# Editing a nanobody against a Ruminobacter protein

The target is the nuclease-associated modular DNA-binding 1 domain-containing protein from Ruminobacter.

Target sequence: MTGKKTSITVRGKTFESVSEMCRHYGIGRSRWNNVIRKTGNAEKALELCLSYESDSMKKVSINGMTFNSIIEASAYFGLNPTSVYTKICRHKISAEDAISSLIRNGKAGSEHEDSE

Starting nanobody, numbered sequentially along the chain: QVQLQESGGGLVQPGGSLRLSCAASGDISSFYYYGWYRQAPGHQRELVAVKVRGSPIKYTESVKGRFTISRDNARKMVYLQMNSLKPEDTAVYYCNAATSTYYDGDRYFYTYWGQGTQVTVSS

Computed backbone of the complex, before any changes:
Amino acid sequence: MTGKKTSITVRGKTFESVSEMCRHYGIGRSRWNNVIRKTGNAEKALELCLSYESDSMKKVSINGMTFNSIIEASAYFGLNPTSVYTKICRHKISAEDAISSLIRNGKAGSEHEDSE
Amino acid sequence: QVQLQESGGGLVQPGGSLRLSCAASGDISSFYYYGWYRQAPGHQRELVAVKVRGSPIKYTESVKGRFTISRDNARKMVYLQMNSLKPEDTAVYYCNAATSTYYDGDRYFYTYWGQGTQVTVSS
Repeated sequence: MTGKKTSITVRGKTFESVSEMCRHYGIGRSRWNNVIRKTGNAEKALELCLSYESDSMKKVSINGMTFNSIIEASAYFGLNPTSVYTKICRHKISAEDAISSLIRNGKAGSEHEDSE
Repeated sequence: QVQLQESGGGLVQPGGSLRLSCAASGDISSFYYYGWYRQAPGHQRELVAVKVRGSPIKYTESVKGRFTISRDNARKMVYLQMNSLKPEDTAVYYCNAATSTYYDGDRYFYTYWGQGTQVTVSS
């Protein structure tokens, strides 16, 4: 589907190229390429790409400190961001609760190299 | 998979300097973040310095102006220059880094820790 200059229409707007559409919505072309390959649907792909961008920029507050993202907070506390995200999803809790739980359980020392 | 190995620790007098090195087994230009953490006996491990892609370097308050984190991609090294060392800087220092990859449209992180290097500041 992607990889050549072809017009694309999403959300009722036509763009001269996929790159133009990506620039308009502020999404990464590489992520678009991966998502459209898996979904096969431009509307769904755009929805997913926008959701990823919104989540990655969401500010978090931990122990009275504010971070611009879960990734920054994770790095500050020496935690794997994927481990934080997994705990949020598995236990349906906030980013603050997930990070606090990981700090309290002593994850910082013995489990970092095997976080995938 | 990346392996990290710290070196450069040792015994130093107050006011002295040390440069810690962290050798990586692979390309470090793609690290999403890298940093140094330290742990003194009886204390939790704490941040010393971290660089996250797209963000300013962050230092814990007690080391600002004295410590500097840096990276040499060609030599696959992360450094911590520690100046004006104080007894409270005594700890095991750990290098940490993260890479990311995309799988099926989702971003996944892998983190890596070194074994630590002891820094002791006493007269």

Every structure and every effect on binding described here comes from computation, not experiment.

## Arginine 107 to tyrosine, threonine 111 to tyrosine

Do these edits improve or worsen binding relative to the reference, the best design so far and at present the starting nanobody?

They are predicted to worsen it greatly. In the reference, binder Thr111 rests against target Asn80, while binder Arg107 only grazes the target. The mutant cannot be placed reliably. A tyrosine may be too bulky beside Asn80, but either edit could be responsible.

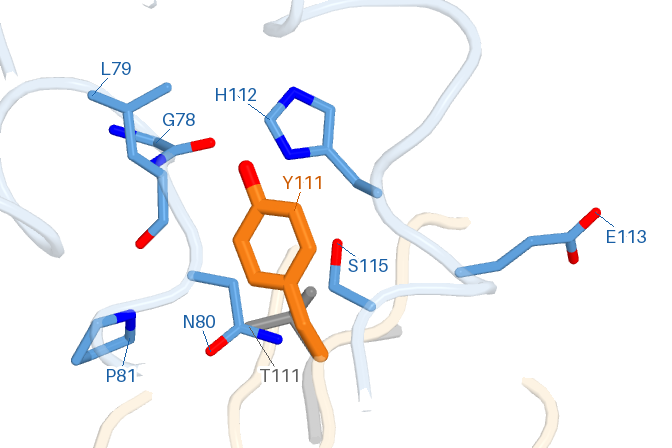
Threonine 111 to tyrosine is overlaid on the reference pose, with the old side chain gray, the new one orange, and target residues including Asn80 and Pro81 blue. In every panel, a dashed line is a polar contact in that particular model; the text follows the consensus of the predictions, so the two can differ.

## Valine 50 to serine, serine 55 to glycine, tyrosine 102 to histidine

Does this mutant hold the target more tightly?

Seemingly not; its predicted grip loosens sharply. Binder Ser55 hydrogen-bonds to target Glu72 in the reference, while Val50 and Tyr102 skim target Ala75 and Arg31. Glycine removes the bonding hydroxyl and may loosen CDR2, but with no dependable pose for the mutant, the cause stays open.

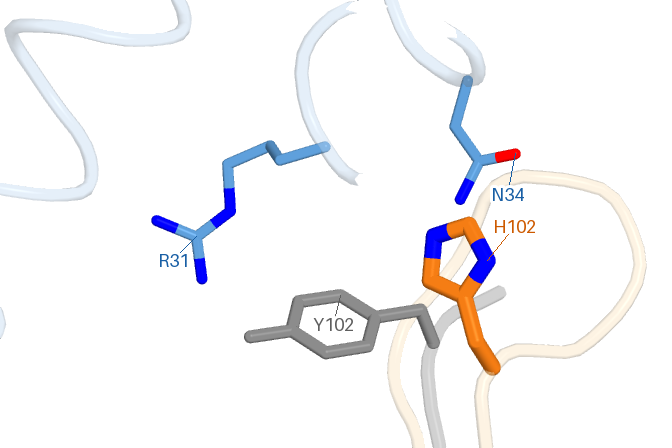
Tyrosine 102 to histidine is overlaid on the reference pose near target Arg31 and Asn34.

## Serine 55 to alanine, aspartate 104 to glutamate, aspartate 106 to glutamate

Does this mutant retain, exceed or fall short of the reference's binding?

It is predicted to retain it, and the reference stays. In a shifted pose, binder Ala55 loses the hydrogen bond to target Glu72. Binder position 104 trades its salt bridge with target Lys38 for a backbone hydrogen bond to Asn34, and position 106 still brushes target Tyr52. Neither lost interaction appears essential.

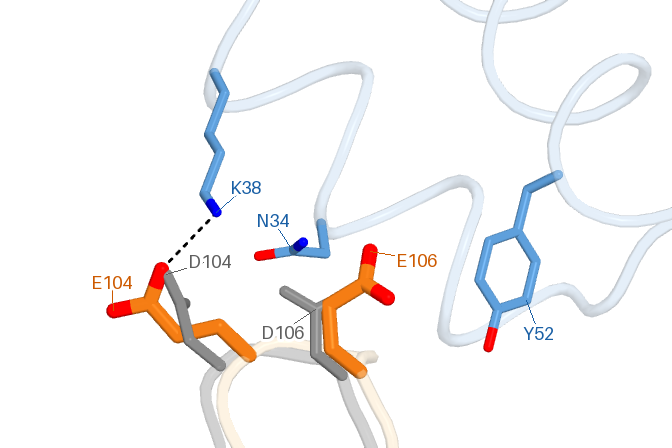
The aspartate to glutamate edits at 104 and 106 appear in the new pose with target Asn34, Lys38 and Tyr52.

## Serine 55 to glycine, phenylalanine 109 to tyrosine

Is this pair harmful or helpful?

Very harmful, by prediction. Binder Tyr109 keeps phenylalanine's packing against target Ile71 and Pro81 and its backbone hydrogen bonds to Asn80 and Thr82. Binder Gly55 lets go of target Glu72, yet the alanine mutant tolerates losing that bond. Glycine's flexibility or an awkwardly buried tyrosine hydroxyl might explain what the contacts do not.

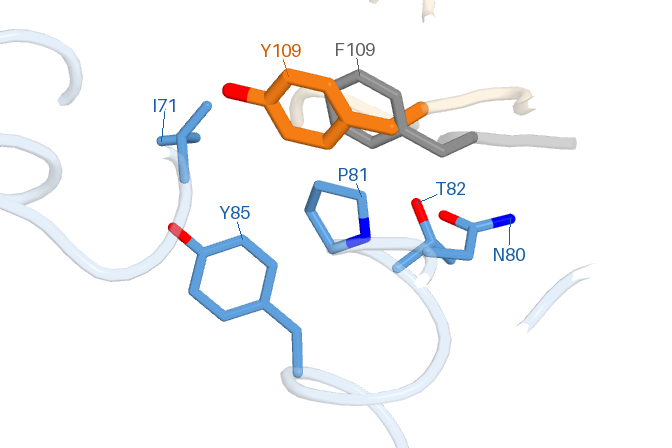
Phenylalanine 109 to tyrosine is shown with target Ile71, Asn80, Pro81, Thr82 and Tyr85.

## Tyrosine 102 to phenylalanine, arginine 107 to leucine, phenylalanine 109 to leucine

Would you expect these edits to improve, impair or maintain binding?

They are expected to impair it severely, and no trustworthy pose emerges. Binder Tyr102 and Arg107 have only glancing contacts in the reference, whereas Phe109 lies against target Ile71 and Pro81. Losing that broad, flat ring is a plausible cause, though it is not tested alone.

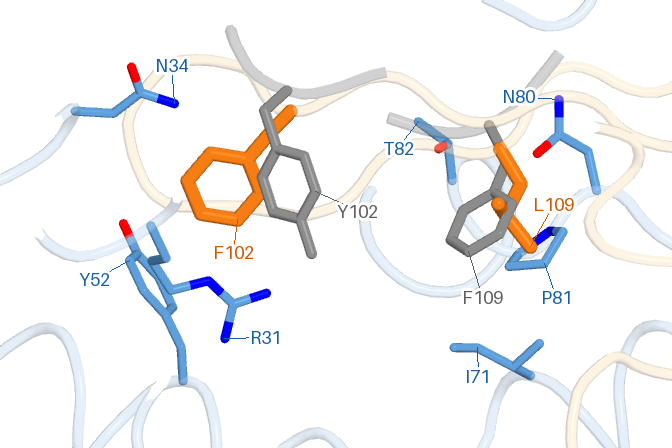
Phenylalanine 109 to leucine and tyrosine 102 to phenylalanine are overlaid on the reference pose near target Arg31, Ile71 and Pro81.

## Aspartate 104 to glutamate, phenylalanine 109 to threonine

If you introduce these edits, does binding go down?

Yes, predicted binding drops steeply, and the mutant's placement is uncertain. Binder Asp104 pairs with target Lys38 in the reference, but glutamate there is tolerated in an earlier mutant. Suspicion therefore falls on binder Thr109, probably too small and polar to cover target Ile71 and Pro81.

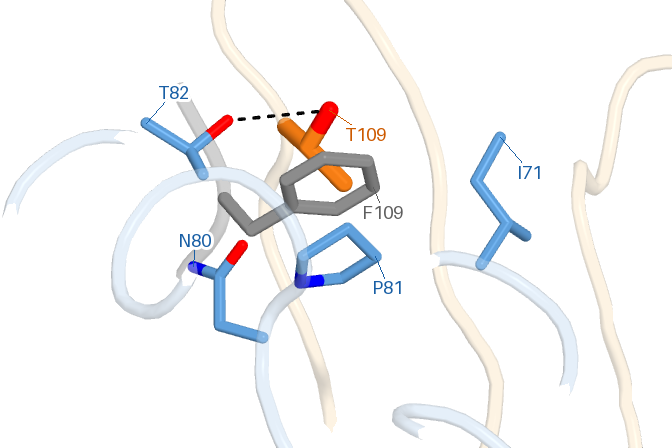
Phenylalanine 109 to threonine is shown with target Ile71, Asn80, Pro81 and Thr82.

## Arginine 107 to lysine, threonine 111 to serine

Can you tell whether this pair improves or worsens binding?

Neither; the prediction looks neutral, and the reference stays. Binder Lys107 keeps the positive charge and a faint contact with target Thr82. Binder Ser111 still sits against target Asn80, suggesting that threonine's methyl group is dispensable there.

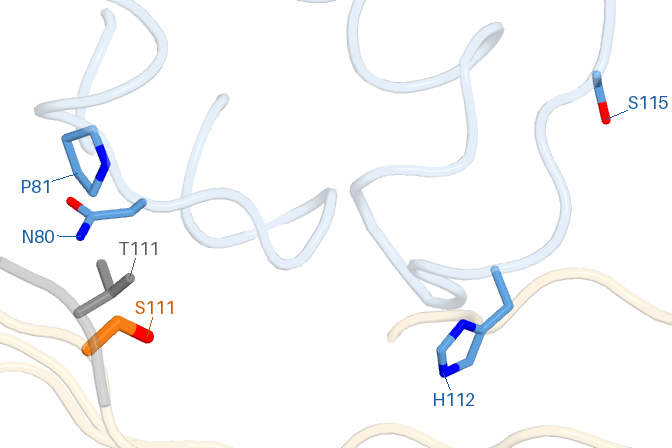
Threonine 111 to serine is shown with target Asn80, Pro81, His112 and Ser115.

## Tyrosine 33 to glutamate, valine 50 to serine, phenylalanine 109 to leucine

Does this mutant grip the target more firmly?

Seemingly not; its modelled hold is far weaker, with no reliable pose. In the reference, binder Tyr33 covers target Ala75 and Pro81 and hydrogen-bonds to the Leu79 backbone. Binder Phe109 also meets Pro81, and Val50 grazes Ala75. Removing both rings and bringing a charge to this nonpolar patch probably undermines the packing.

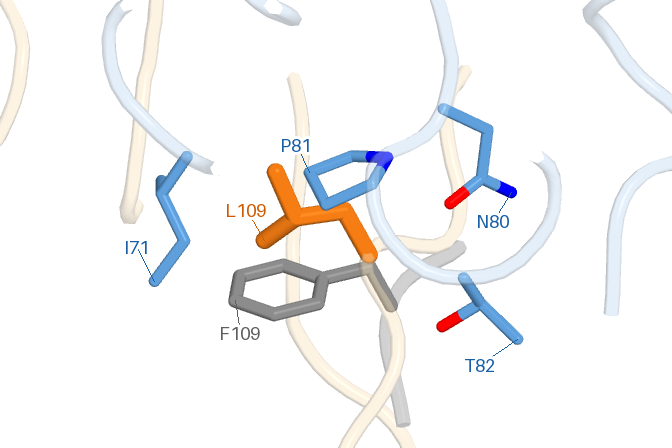
Phenylalanine 109 to leucine is overlaid on the reference pose near target Ile71 and Pro81.

## Valine 50 to glutamine, glycine 105 to phenylalanine

Does this mutant match, exceed or fall short of the reference?

Its computed binding falls far short. Binder Gln50 turns a light touch on target Ala75 into packing and a hydrogen bond to its backbone. Binder Phe105 merely brushes target Arg31, as glycine does, plus Asn34. These contacts do not explain the loss; burying an amide or restricting the CDR3 backbone may be costly.

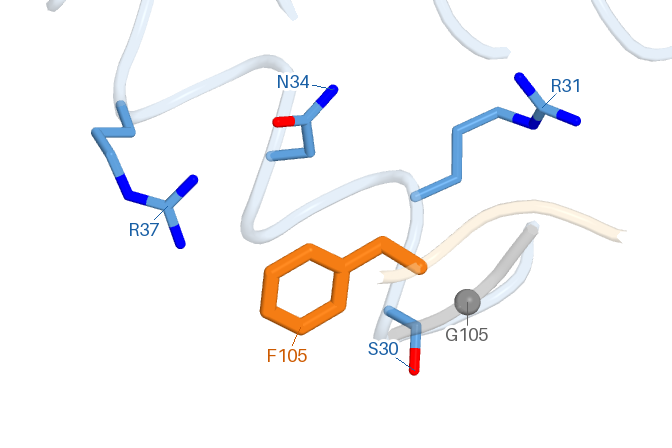
Glycine 105 to phenylalanine appears in the new pose near target Arg31 and Asn34.

## Tyrosine 33 to phenylalanine, tyrosine 102 to tryptophan

Are these edits harmful or helpful?

Helpful, according to the prediction, and this mutant becomes the reference. Binder Phe33 keeps the packing against target Ala75 and Pro81 but gives up the hydrogen bond to Leu79. Where binder Tyr102 hardly reaches target Arg31, Trp102 lies against target Gly26, Gly28 and Glu53. The pose shifts, and binder Asp104 loses its salt bridge to target Lys38. Glycines leave backbone exposed, which may suit a broad indole ring, though neither edit can take sole credit.

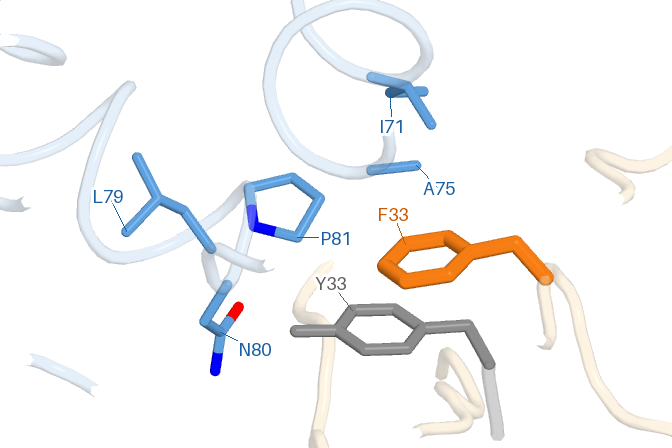
Tyrosine 33 to phenylalanine is shown with target Ala75, Leu79 and Pro81.

## Phenylalanine 33 to aspartate, glycine 105 to phenylalanine

Is this pair likely to improve, impair or maintain binding?

It is predicted to impair it badly, leaving no convincing pose. Aspartate puts a charge where binder Phe33 covers nonpolar target Ala75 and Pro81. Binder Gly105 makes a backbone hydrogen bond to target Arg31 in the current reference, which a bulky replacement might disturb.

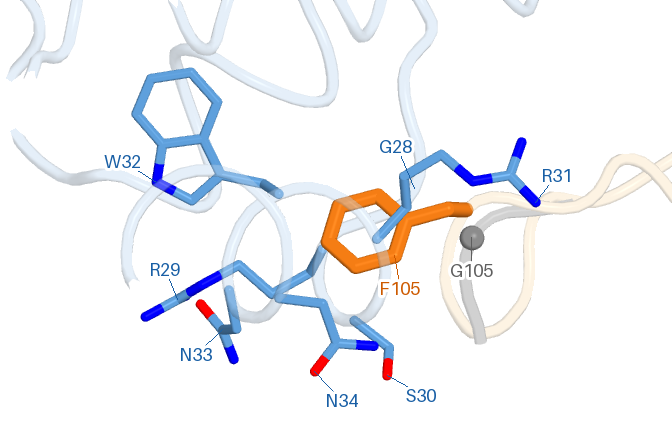
Glycine 105 to phenylalanine is overlaid on the reference pose beside target Gly28 through Asn34.

## Aspartate 104 to glycine, tyrosine 108 to arginine, tyrosine 110 to lysine

If you make these edits, does binding drop?

No, predicted binding holds steady, and the reference stays. Binder position 104 has no lasting contact either way, and position 110 still skims target Asn80. Binder Arg108 loses tyrosine's packing against target Thr82, but the pose shifts and binder Ser30 meets target His24, perhaps compensating.

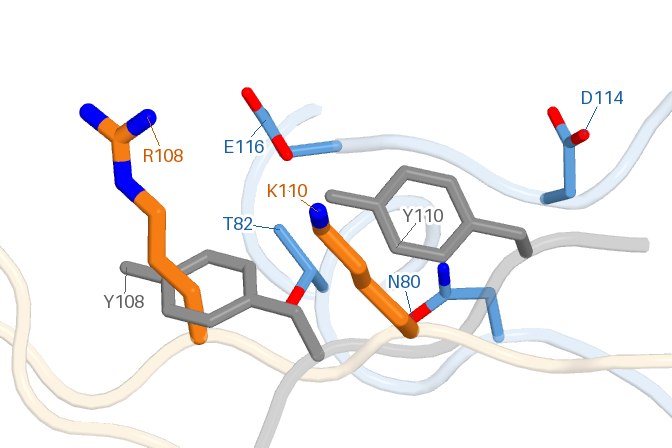
Tyrosine 108 to arginine and tyrosine 110 to lysine are shown with target Asn80, Thr82, Asp114 and Glu116.

## Serine 55 to threonine, tyrosine 108 to aspartate

Do these edits improve or worsen binding?

They worsen it in the model. The pose shifts, binder Thr55 presses against target Glu72 without serine's hydrogen bond, and binder Asp108 scarcely reaches target Thr82. Earlier mutants tolerate losing that bond or the Tyr108 packing, so the added branch, the negative charge or the combined losses may be responsible.

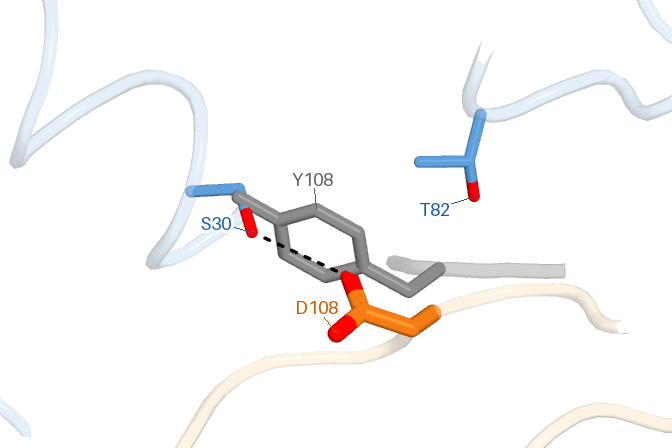
Tyrosine 108 to aspartate appears in the new pose with target Ser30 and Thr82.

## Phenylalanine 33 to leucine, tyrosine 108 to arginine, tyrosine 110 to tryptophan

Does this mutant hold on more tightly?

Seemingly not; its predicted grip loosens. Binder Leu33 loses target Pro81 and only grazes Ala75, while binder Arg108 and Trp110 brush target Thr82 and Asn80. Since Arg108 also occurs in a neutral mutant, the missing ring at 33 is the likelier cause.

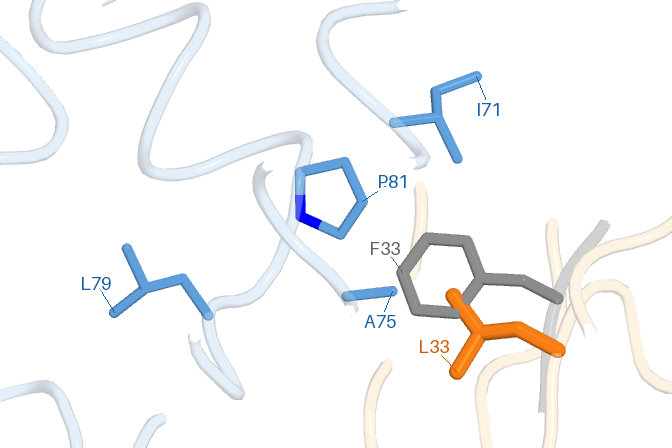
Phenylalanine 33 to leucine is shown with target Ile71, Ala75, Leu79 and Pro81.

## Serine 55 to tyrosine, lysine 58 to methionine, tyrosine 110 to alanine

Does this mutant retain, exceed or fall short of the reference's binding?

It is computed to fall far short, and its pose is unresolved. In the reference, binder Ser55 bonds to target Glu72, binder Lys58 lies against target Tyr76, and binder Tyr110 makes little contact. Crowding at 55 or the lost charge at 58 could upset this part of CDR2.

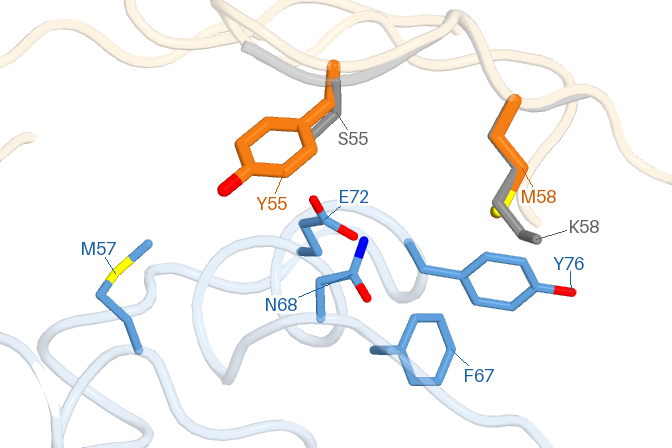
Serine 55 to tyrosine and lysine 58 to methionine are overlaid on the reference pose near target Glu72 and Tyr76.

## Serine 29 to methionine, tyrosine 32 to serine, aspartate 104 to glycine

Is this combination harmful or helpful?

Helpful, by prediction, and the mutant becomes the reference. Binder Met29 reaches target Arg11, where serine has no stable contact. Binder Ser32 exchanges tyrosine's packing against target Ile71 for a hydrogen bond to Glu53, while position 104 stays unengaged. Binder Ser30, Phe33 and Arg53 also gain packing against target His24, Ile71 and Glu53, respectively. A smaller residue at 32 may let CDR1 settle closer, although the edits are not tested separately.

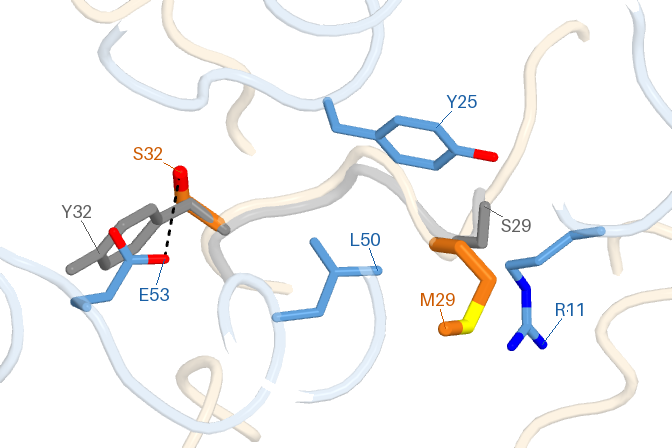
Tyrosine 32 to serine and serine 29 to methionine appear in the new pose with target Arg11, Tyr25, Leu50 and Glu53.

## Serine 32 to valine, glycine 54 to isoleucine

Would you expect this pair to improve, impair or maintain binding?

It is expected to impair it. Binder Val32 lacks the hydroxyl that bonds to target Glu53 and only skims Ile71. Binder Ile54 gains packing against target Ser51, and Trp102 bonds to the target's Gly26 backbone. However, binder Arg107 loses its own bond there, and Met29 and Phe33 lose their packing against target Arg11 and Ile71. The losses apparently outweigh the gains.

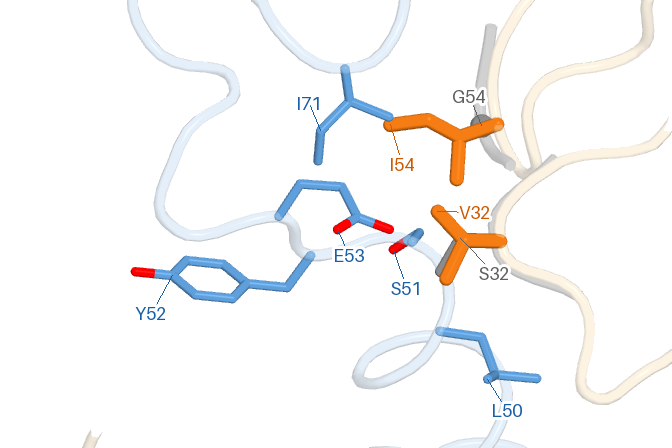
Glycine 54 to isoleucine and serine 32 to valine are shown with target Ser51, Glu53 and Ile71.

## Phenylalanine 33 to methionine, tryptophan 102 to histidine

If you introduce this pair, does binding go down?

Yes, modelled binding drops sharply. Binder Met33 keeps target Ala75 and Pro81 but loses Ile71. Binder His102 finds no steady partner, whereas tryptophan covers target Ile27 and Gly28. As the pose shifts, binder Asp27 and Met29 lose their hold on target His24 and Arg11, suggesting that the larger rings help position CDR1.

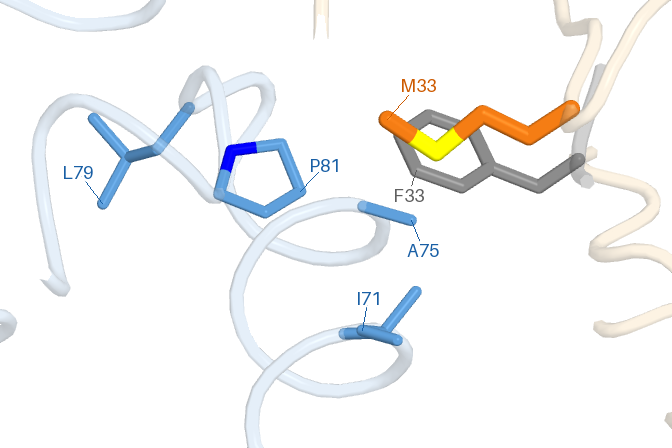
Phenylalanine 33 to methionine is shown with target Ile71, Ala75, Leu79 and Pro81.

## The resulting design

The best design carries serine 29 to methionine, tyrosine 32 to serine, tyrosine 33 to phenylalanine, tyrosine 102 to tryptophan and aspartate 104 to glycine. It is predicted to bind far better than the start, with a confidently modelled interface.

Final sequence: QVQLQESGGGLVQPGGSLRLSCAASGDIMSFSFYGWYRQAPGHQRELVAVKVRGSPIKYTESVKGRFTISRDNARKMVYLQMNSLKPEDTAVYYCNAATSTWYGGDRYFYTYWGQGTQVTVSS

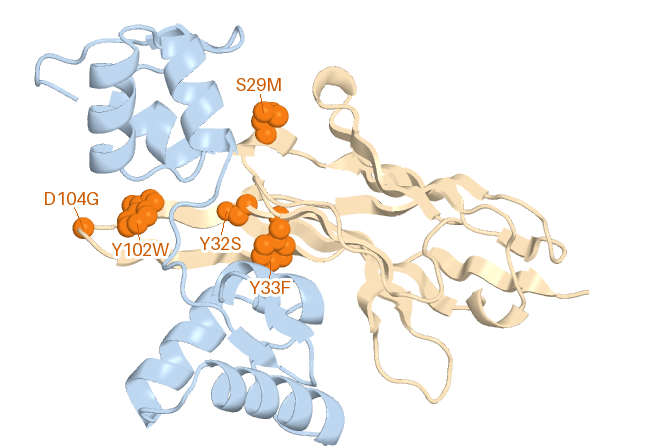
The whole complex shows the target in pale blue, the binder in pale orange and the changed side chains as orange spheres.

The predictions favor aromatic rings at binder positions 33 and 109, both phenylalanine here, over the nonpolar patch formed by target Ile71, Ala75 and Pro81. They also favor a broad Trp102 against target Ile27 and Gly28, a long Met29 reaching target Arg11, and a small hydrogen-bonding Ser32 at target Glu53, which forms salt bridges with binder Arg53 and Arg107 as well. Small side chains suit binder positions 55 and 111, beside target Glu72 and Asn80. The unchanged binder residues Tyr37, Leu47, Lys58 and Trp113 add support at target Ala75, Tyr76 and Gly78.

The predictions disfavor replacing binder Phe109, removing the ring at 33, or placing histidine at 102, polar residues at 50, phenylalanine at 105, or glycine or larger side chains at 55. Because every mutant combines edits, each of these preferences remains an inference.